Designing a minibinder against a Sphingomonadaceae TPM domain-containing protein

The target was a TPM domain-containing protein from Sphingomonadaceae, or possibly one domain of it: MSPRLILPLWVILSACGQNVEKDQEQLDRAAPSMVLTGRVVDDADLLTEETEKELTGILADLEQTSGPQFVIATTKSLNGLEITDYSLKLARAWGIGNKHRDDGVLLLVAPNEREVRIEVGYGLEASLSDPFCAEVIREAMLPAFSAGRMEEGILNGAARLIKKMQRVPSLPANDNAPEIPAQNRKIS

The starting design was a 92-residue minibinder: RRFEIEDLDDFEQNAERRLRRRMIIALIKLLVAMNRVIQLVRRRRRRRRRGDDDDDDDEDEDEEDRELRAAAAKASAAMRRYNAVRRAAKSR

Structure prediction before any mutation:
């Protein structure tokens, strides 16, 4: 192979790759960088280790008994995105919810931007309606947040959402699709 | 939703926070455990309505009964833990 072909391709790829790399870097920067390590992803350090462990077990039990996949995340930064864009991209990247039921839920807290959002899969929108989720945030979460009790606010919100998700009619899948293991939440 | 954050980190408030945290977690565990009991009761009621009471399925009914008893025991234990934490919170 000619050394000239390798060197010019490397330089040409760097120049053309600047535009591709800029687009890829913008996509990577805009995409959430948090890794789905479990059902609780506490990047902003709002939860004690005990609470993370307990919630992780509770959310696993919720999925097993009721079906919905509920993930709680906190982030240090929305990276300049609006929380609606960030939460949607995060939920899609993490693949939250059963593919056919579309029953994933993401509770996202961004304490530095002072924003909170509940992202709800299409299959749950009748039960976890916009008015209900707004009520959960306003009545169960924000009072604790305003008092500096971030962990309590998250737990209050989770309790309200879990109670509602348990009352959603579970459609026992007669399909024989295997259940997604907990680690498959990293599959995008 | 935007919110304002106030952080009150003295020792007495931290102890109160820990107790409230334990109470909320105990409540959530109770809700999940109770829902499991309800689901198993409903599943058994649906099976009986459809006429799936075949004597050849006695092993399945025995497993269903074991599952329901285990769920009921878990719910009872969760209720006791919740009540114990509530009493500790009230005594402060």
């Amino acid at each position: 192979m000619s050394p000239r072909l390798i060197l010019p391709l490397w330089v040409i790829l760097s120049a053309c790759g600047q535009n591709v790399e800029k687009d890829q870097e913008q996509l990577d920067r805009a995409a959430p960088s948090m890794v789905l390590t479990g059902r609780v992803v506490d990047d902003a350090d709002l939860l004690t280790e005990e609470t993370e462990k307990e919630l992780t077990g509770i959310l696993a039990d919720l999925e097993q008994t009721s079906g919905p996949q509920f993930v709680i995340a906190t982030t240090k930064s929305l990276n300049g995105l609006e929380i609606t864009d960030y939460s949607l991209k995060l939920a899609r990247a993490w693949g939250i919810g059963n593919k056919h039921r579309d029953d994933g839920v993401l509770l996202l807290v961004a304490p530095n931007e002072r924003e909170v959002r509940i992202e709800v899969g299409y299959g749950l929108e009748a039960s976890l309606s916009d008015p209900f989720c707004a009520e959960v945030i306003r009545e169960a979460m924000l009072p604790a947040f305003s008092a500096g009790r971030m962990e309590e606010g998250i737990l209050n919100g989770a309790a309200r959402l879990i109670k509602k998700m348990q009352r959603v009619p579970s459609l026992p899948a007669n399909d024989n699709a295997p259940e997604i293991p907990a680690q498959n939440r990293k599959i995008s | 939703r935007r919110f304002e954050i106030e952080d009150l980190d003295d020792f007495e408030q931290n102890a109160e926070r820990r107790l409230r945290r334990r109470m909320i977690i105990a409540l959530i565990k109770l809700l999940v455990a109770m829902n499991r009991v309800i689901q198993l009761v409903r599943r058994r009621r649906r099976r009986r309505r459809r006429g799936d009471d075949d004597d050849d399925d006695d092993e399945d009914e025995d497993e269903e009964d074991r599952e329901l008893r285990a769920a009921a025991a878990k719910a009872s234990a969760a209720m006791r833990r919740y009540n114990a934490v509530r009493r500790a919170a009230k005594s402060r």

The site lay mainly on target helices, where Leu55, Ile58, Leu62, Leu155, Ala158, Ala159 and Ile162 formed a hydrophobic patch. Around it were the acidic Glu50, Glu54, Asp61, Glu151 and Glu152 and the polar Thr65, Ser66 and Gln166. Every structure and binding outcome here was predicted by computer, not measured.

The binder initially laid its first helix across this site, while its second helix touched the edge and its N-terminal loop reached a separate surface. Each mutant was made from, and compared with, the working design, meaning the best one so far.

1. R1H, K29F, N35D and Q39N together gave a large predicted loss. In the binder's loop, His1 lost the backbone hydrogen bond that arginine had made with target Val116. On the first helix, Phe29 still touched target Ile58 but could not form a salt bridge with Glu54, and positions 35 and 39 lost hydrogen bonds to target Ser66 and Thr65. These polar losses probably added up, though no single substitution could be blamed.

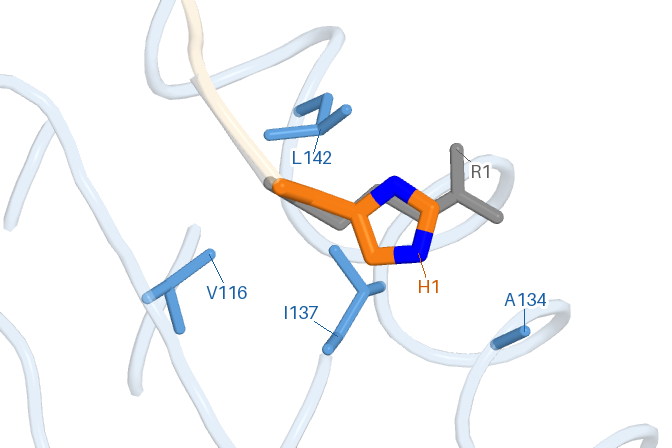
R1H, with the old side chain in gray, the new one in orange, and target Val116, Ala134, Ile137 and Leu142 in blue. Only one of the repeated predictions is pictured each time, with dashes for its possible hydrogen bonds; the description keeps to bonds found in a majority of the models.

2. I28M was predicted to bind better. On the first helix, Ile28 had rested against target Ile58, Ala159 and Ile162. Methionine kept those contacts and also reached Leu55 and Ala158, suggesting that its longer, flexible side chain filled the hydrophobic patch more completely. This mutant became the working design.

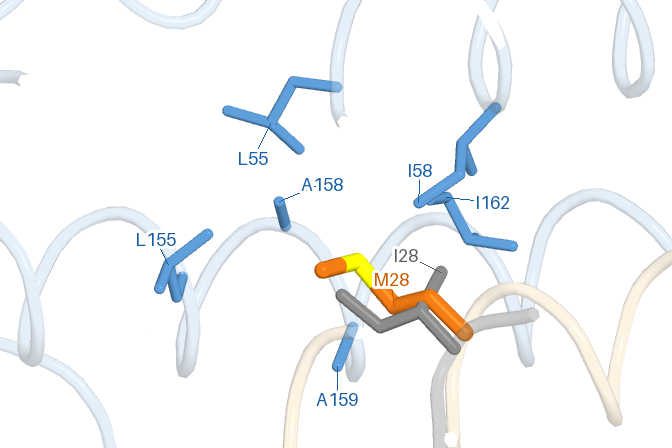
I28M among target Leu55, Ile58, Leu155, Ala158, Ala159 and Ile162.

3. R42H left predicted binding about the same. Farther along the first helix, neither arginine nor histidine made lasting contact with the target, and the mutant was set aside.

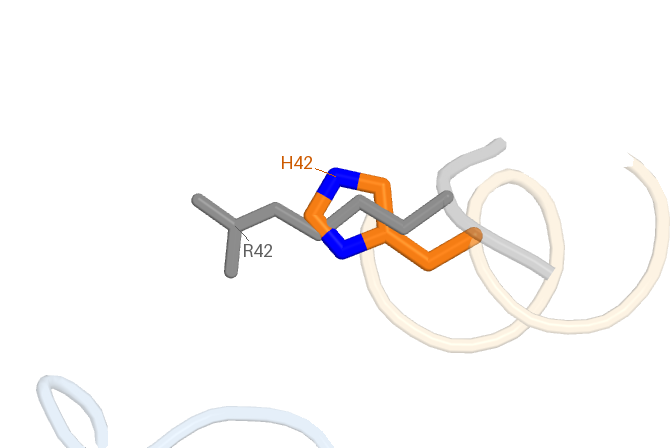
R42H, with no target residue near enough to be drawn.

4. R21I, L31D, N35D and K74Y were together expected neither to help nor to hurt. Binder position 21 exchanged salt bridges with target Glu50 and Glu151 for nonpolar contact with Glu151 and Glu152, and Tyr74, on the second helix, lost lysine's bridge to target Asp61. Asp35 gave up the hydrogen bond to target Ser66, but Asp31 gained a salt bridge with target Lys163. Gains and losses may have balanced, and nothing was kept.

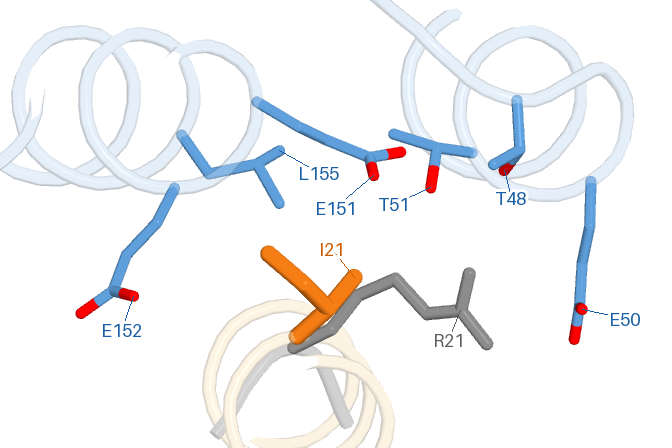
R21I near target Glu50, Thr51, Glu151, Glu152 and Leu155.

5. With N14Q, N35Q, Q39K and V41L, predicted binding hardly changed. The binder shifted, and its Gln35 lay against target Thr65 and Gln166 without bonding to Ser66. Lys39 hydrogen-bonded to the target backbone at Gln64 instead of Thr65, while binder positions 14 and 41 stayed off the interface. One polar arrangement apparently served as well as another, and the working design stood.

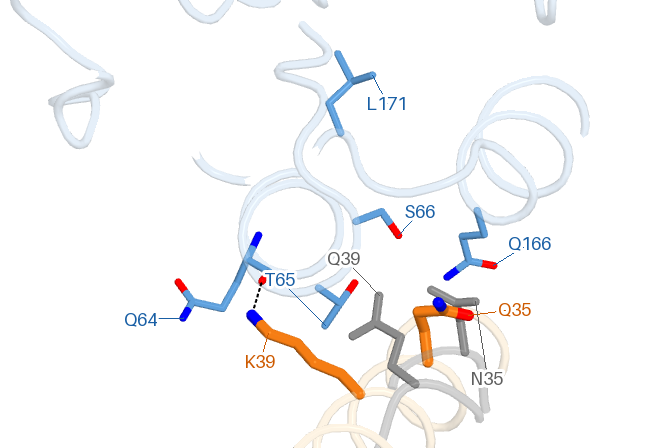
N35Q and Q39K beside target Gln64, Thr65, Ser66 and Gln166.

6. N35L was predicted to diminish binding and was dropped. Leucine still touched target Gln166 but could not make asparagine's hydrogen bond to Ser66. Mutants 4 and 5 had lost that bond without a net penalty, so the trouble may have been a hydrophobic side chain in polar surroundings.

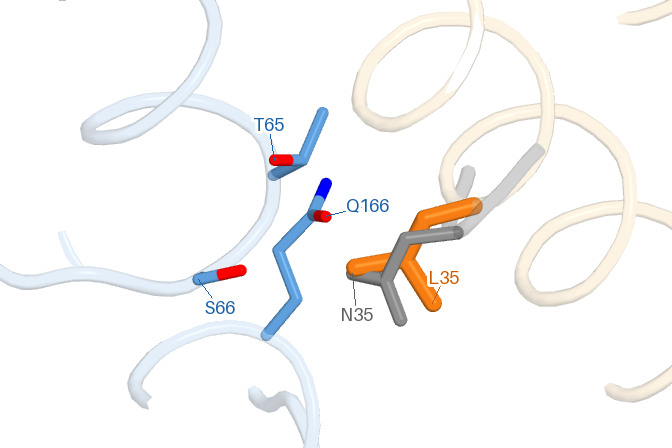
N35L with target Thr65, Ser66 and Gln166.

7. K29R made little difference to predicted binding. Although the binder moved, arginine preserved lysine's salt bridge with target Glu54 and its contact with Ile58. Either long, positive side chain seemed to suit this border between acidic and hydrophobic surfaces, and lysine stayed.

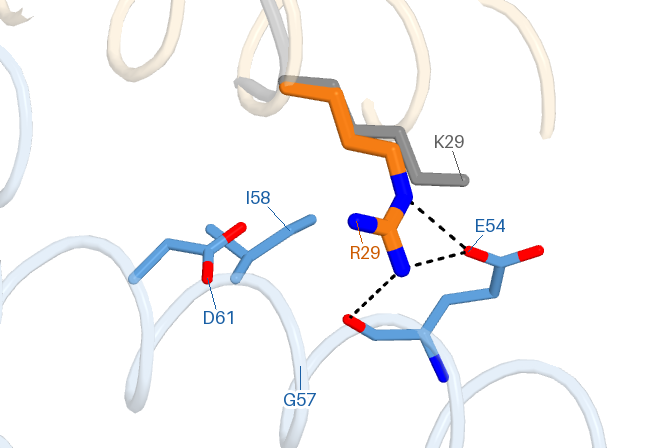
K29R next to target Glu54, Gly57, Ile58 and Asp61.

8. The mutant carrying R20K, I25Q, L31Q and Q39L was predicted to bind far worse and was discarded. In the working design, Ile25 had touched target Glu54 and Leu155, Leu31 had leaned on target Lys163, and Gln39 had hydrogen-bonded to the backbone of target Thr65. Making two hydrophobic residues polar and a polar one hydrophobic may have spoiled that fit, whereas R20K conserved its charge. The mutant could not be placed reliably on the target, so there were no new contacts to check this against.

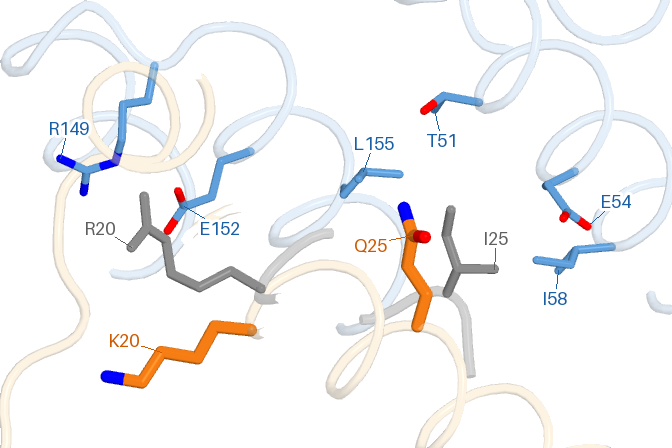
I25Q and R20K, laid onto the earlier design's pose, near target Glu54, Ile58, Arg149, Glu152 and Leu155.

9. R20K, M28L, K29E and V32L came out about even in predicted binding. Lys20 kept the salt bridge to target Glu152, but Leu28 no longer reached target Leu55 or Ala158, and Glu29 lost the bridge to target Glu54. Meanwhile, where Val32 had touched only target Asp61, leucine also met Ile58 and Leu62. That extra packing may have offset the losses. None of these substitutions was carried forward.

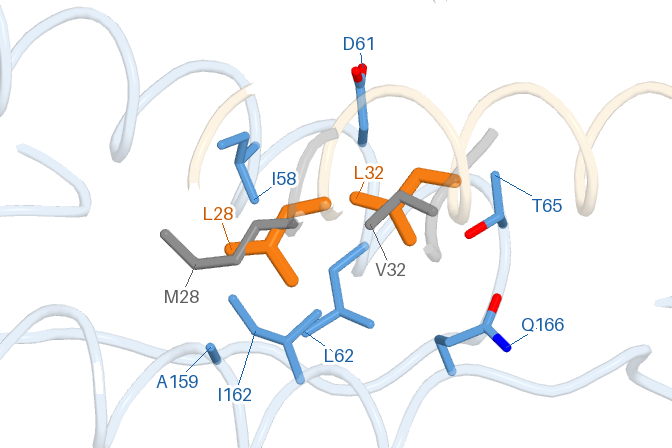
M28L and V32L among target Ile58, Asp61, Leu62, Ala159 and Ile162.

10. I25Y, M28I, K29L and L31S were together expected to hurt badly. They undid the methionine at binder position 28, removed the charge that had paired with target Glu54, put a bulky ring at 25 and shrank the side chain that had met target Lys163. No dependable bound structure emerged, so the cause remained uncertain, although mutant 8 had also replaced both Ile25 and Leu31. The working design was unchanged.

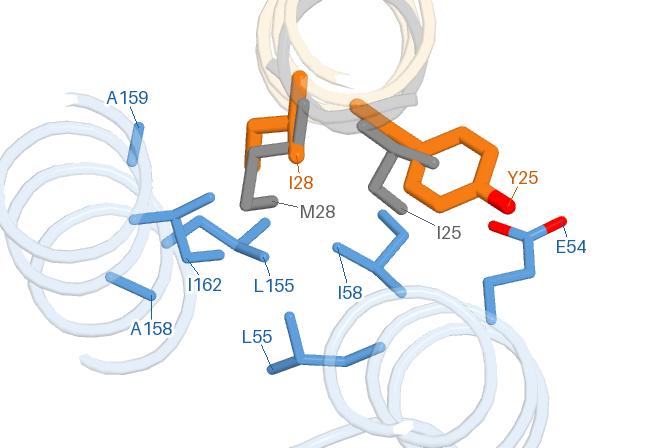
M28I and I25Y with target Glu54, Leu55, Ile58, Leu155 and Ile162.

11. L31M, V32I, R42H and R46V brought a predicted gain. Met31 added contact with target Ala159, and Ile32 extended beyond target Asp61 to Ile58, Leu62 and Ile162. The binder shifted, with His42 meeting target Pro169 and Gln39 bonding to the backbone of target Arg167, while Lys74 lost its bridge to target Asp61. Val46 made no stable contact. Fuller hydrophobic packing was a plausible reason, since R42H alone had been neutral, but no substitution could be credited individually. All four entered the working design.

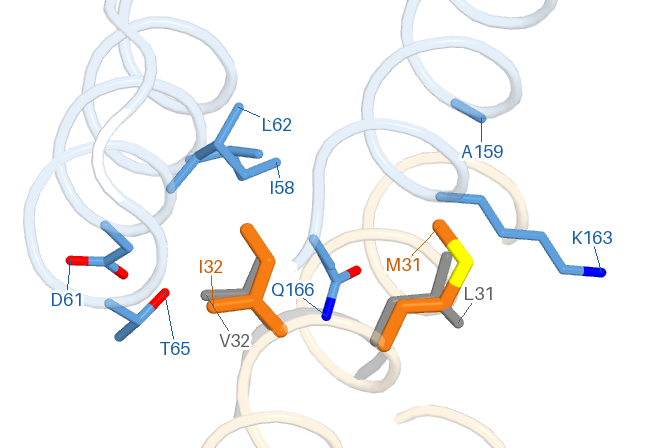
V32I and L31M beside target Ile58, Asp61, Leu62, Ala159 and Lys163.

12. R21K was predicted to bind about as well as the working design and was not adopted. Lysine kept the hydrogen bond to target Thr51 and the contact with Leu155, while the salt bridge moved from Glu50 to Glu151. Either glutamate appeared to be an adequate partner.

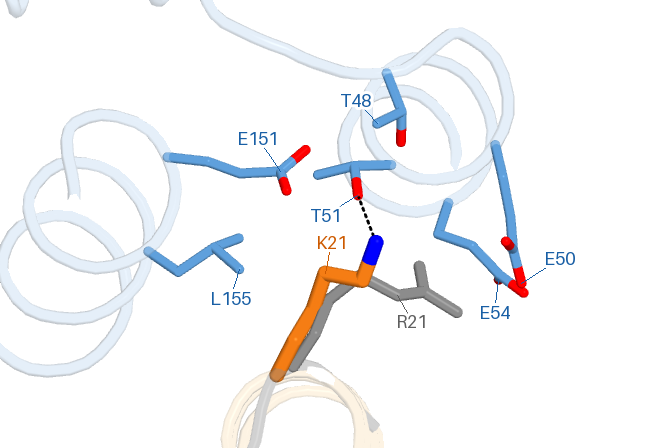
R21K near target Glu50, Thr51, Glu151 and Leu155.

13. For I24L, predicted binding was essentially unchanged. Both isomers rested on target Leu155, suggesting that the exact branching mattered little here. Isoleucine remained.

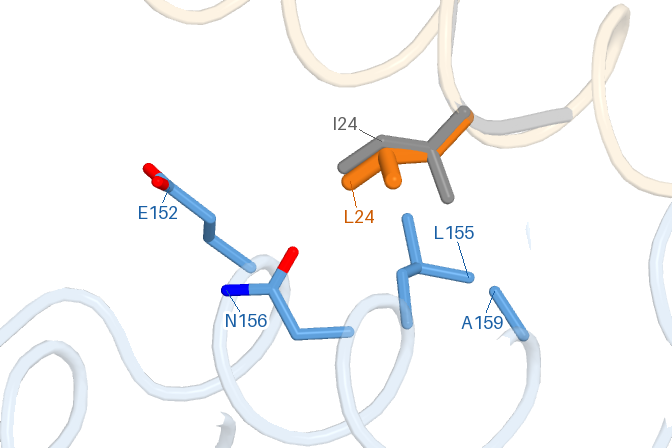
I24L with target Glu152, Leu155, Asn156 and Ala159.

14. I32T resulted in a predicted loss and was rejected. Threonine kept contact with target Asp61 and gained a hydrogen bond to Gln166, but lost Ile58, Leu62 and Ile162. The binder's Met28 and Met31 also gave up some hydrophobic contacts. The new bond apparently could not make up for the lost packing.

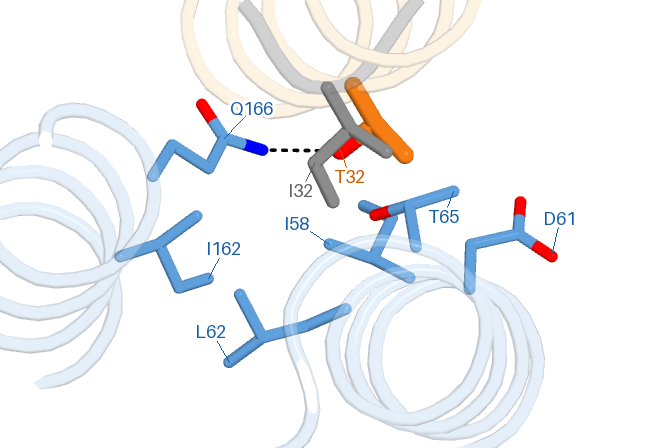
I32T among target Ile58, Asp61, Leu62, Ile162 and Gln166.

15. I24T had no clear effect on predicted binding and was not kept. The binder shifted and its Gln39 lost the bond to target Arg167, but threonine still touched target Leu155, as isoleucine had. The same exchange had been costly at position 32, probably because isoleucine there engaged much more of the hydrophobic patch.

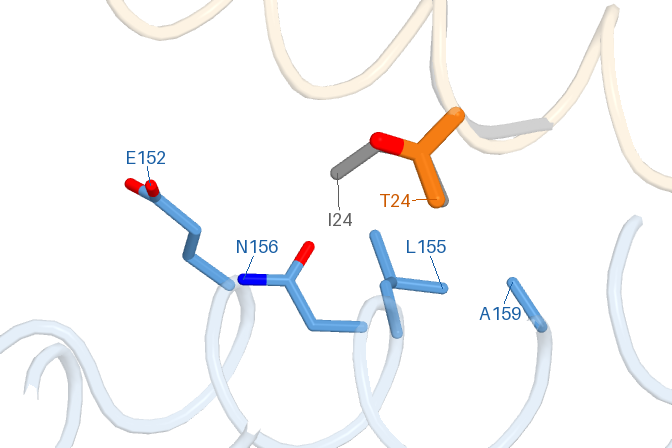
I24T beside target Glu152, Leu155, Asn156 and Ala159.

The best design overall was mutant 11, which differed from the start by I28M, L31M, V32I, R42H and R46V. It was predicted to bind better than the starting design, with a confidently modelled interface.

Its sequence was: RRFEIEDLDDFEQNAERRLRRRMIIALMKLMIAMNRVIQLVHRRRVRRRRGDDDDDDDEDEDEEDRELRAAAAKASAAMRRYNAVRRAAKSR

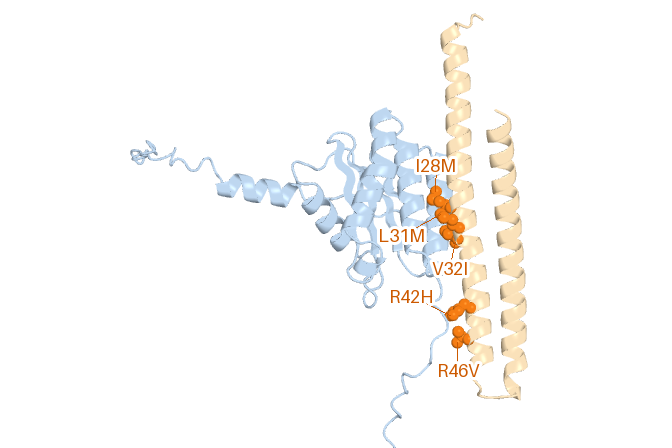
The final complex, with the target in pale blue, the binder in pale orange, and side chains that differ from the start as orange spheres.

So what did this target want from a binder? The predictions favored an interface carried by the first helix, since the N-terminal loop and second helix made no lasting contacts in the final model. At its center, they favored sizeable hydrophobic side chains, methionine at 28 and isoleucine at 32, against target Ile58, Ile162 and their neighbors. The binder's Ile25 and Met31 flanked that core, while position 24 accepted isoleucine, leucine or threonine.

Around the core, the favored design set positive side chains at 20, 21 and 29 against target glutamates, although mutants lacking the salt bridges at 21 or 29 could break even. It kept polar residues at 35 and 39, near target Gln166 and Thr65. The predictions argued against a small polar residue at 32 and against leucine at 35. Less certainly, because other substitutions came along, they also argued against replacing positions 25 and 31 together with more polar residues, or stripping several polar contacts with little gained in return.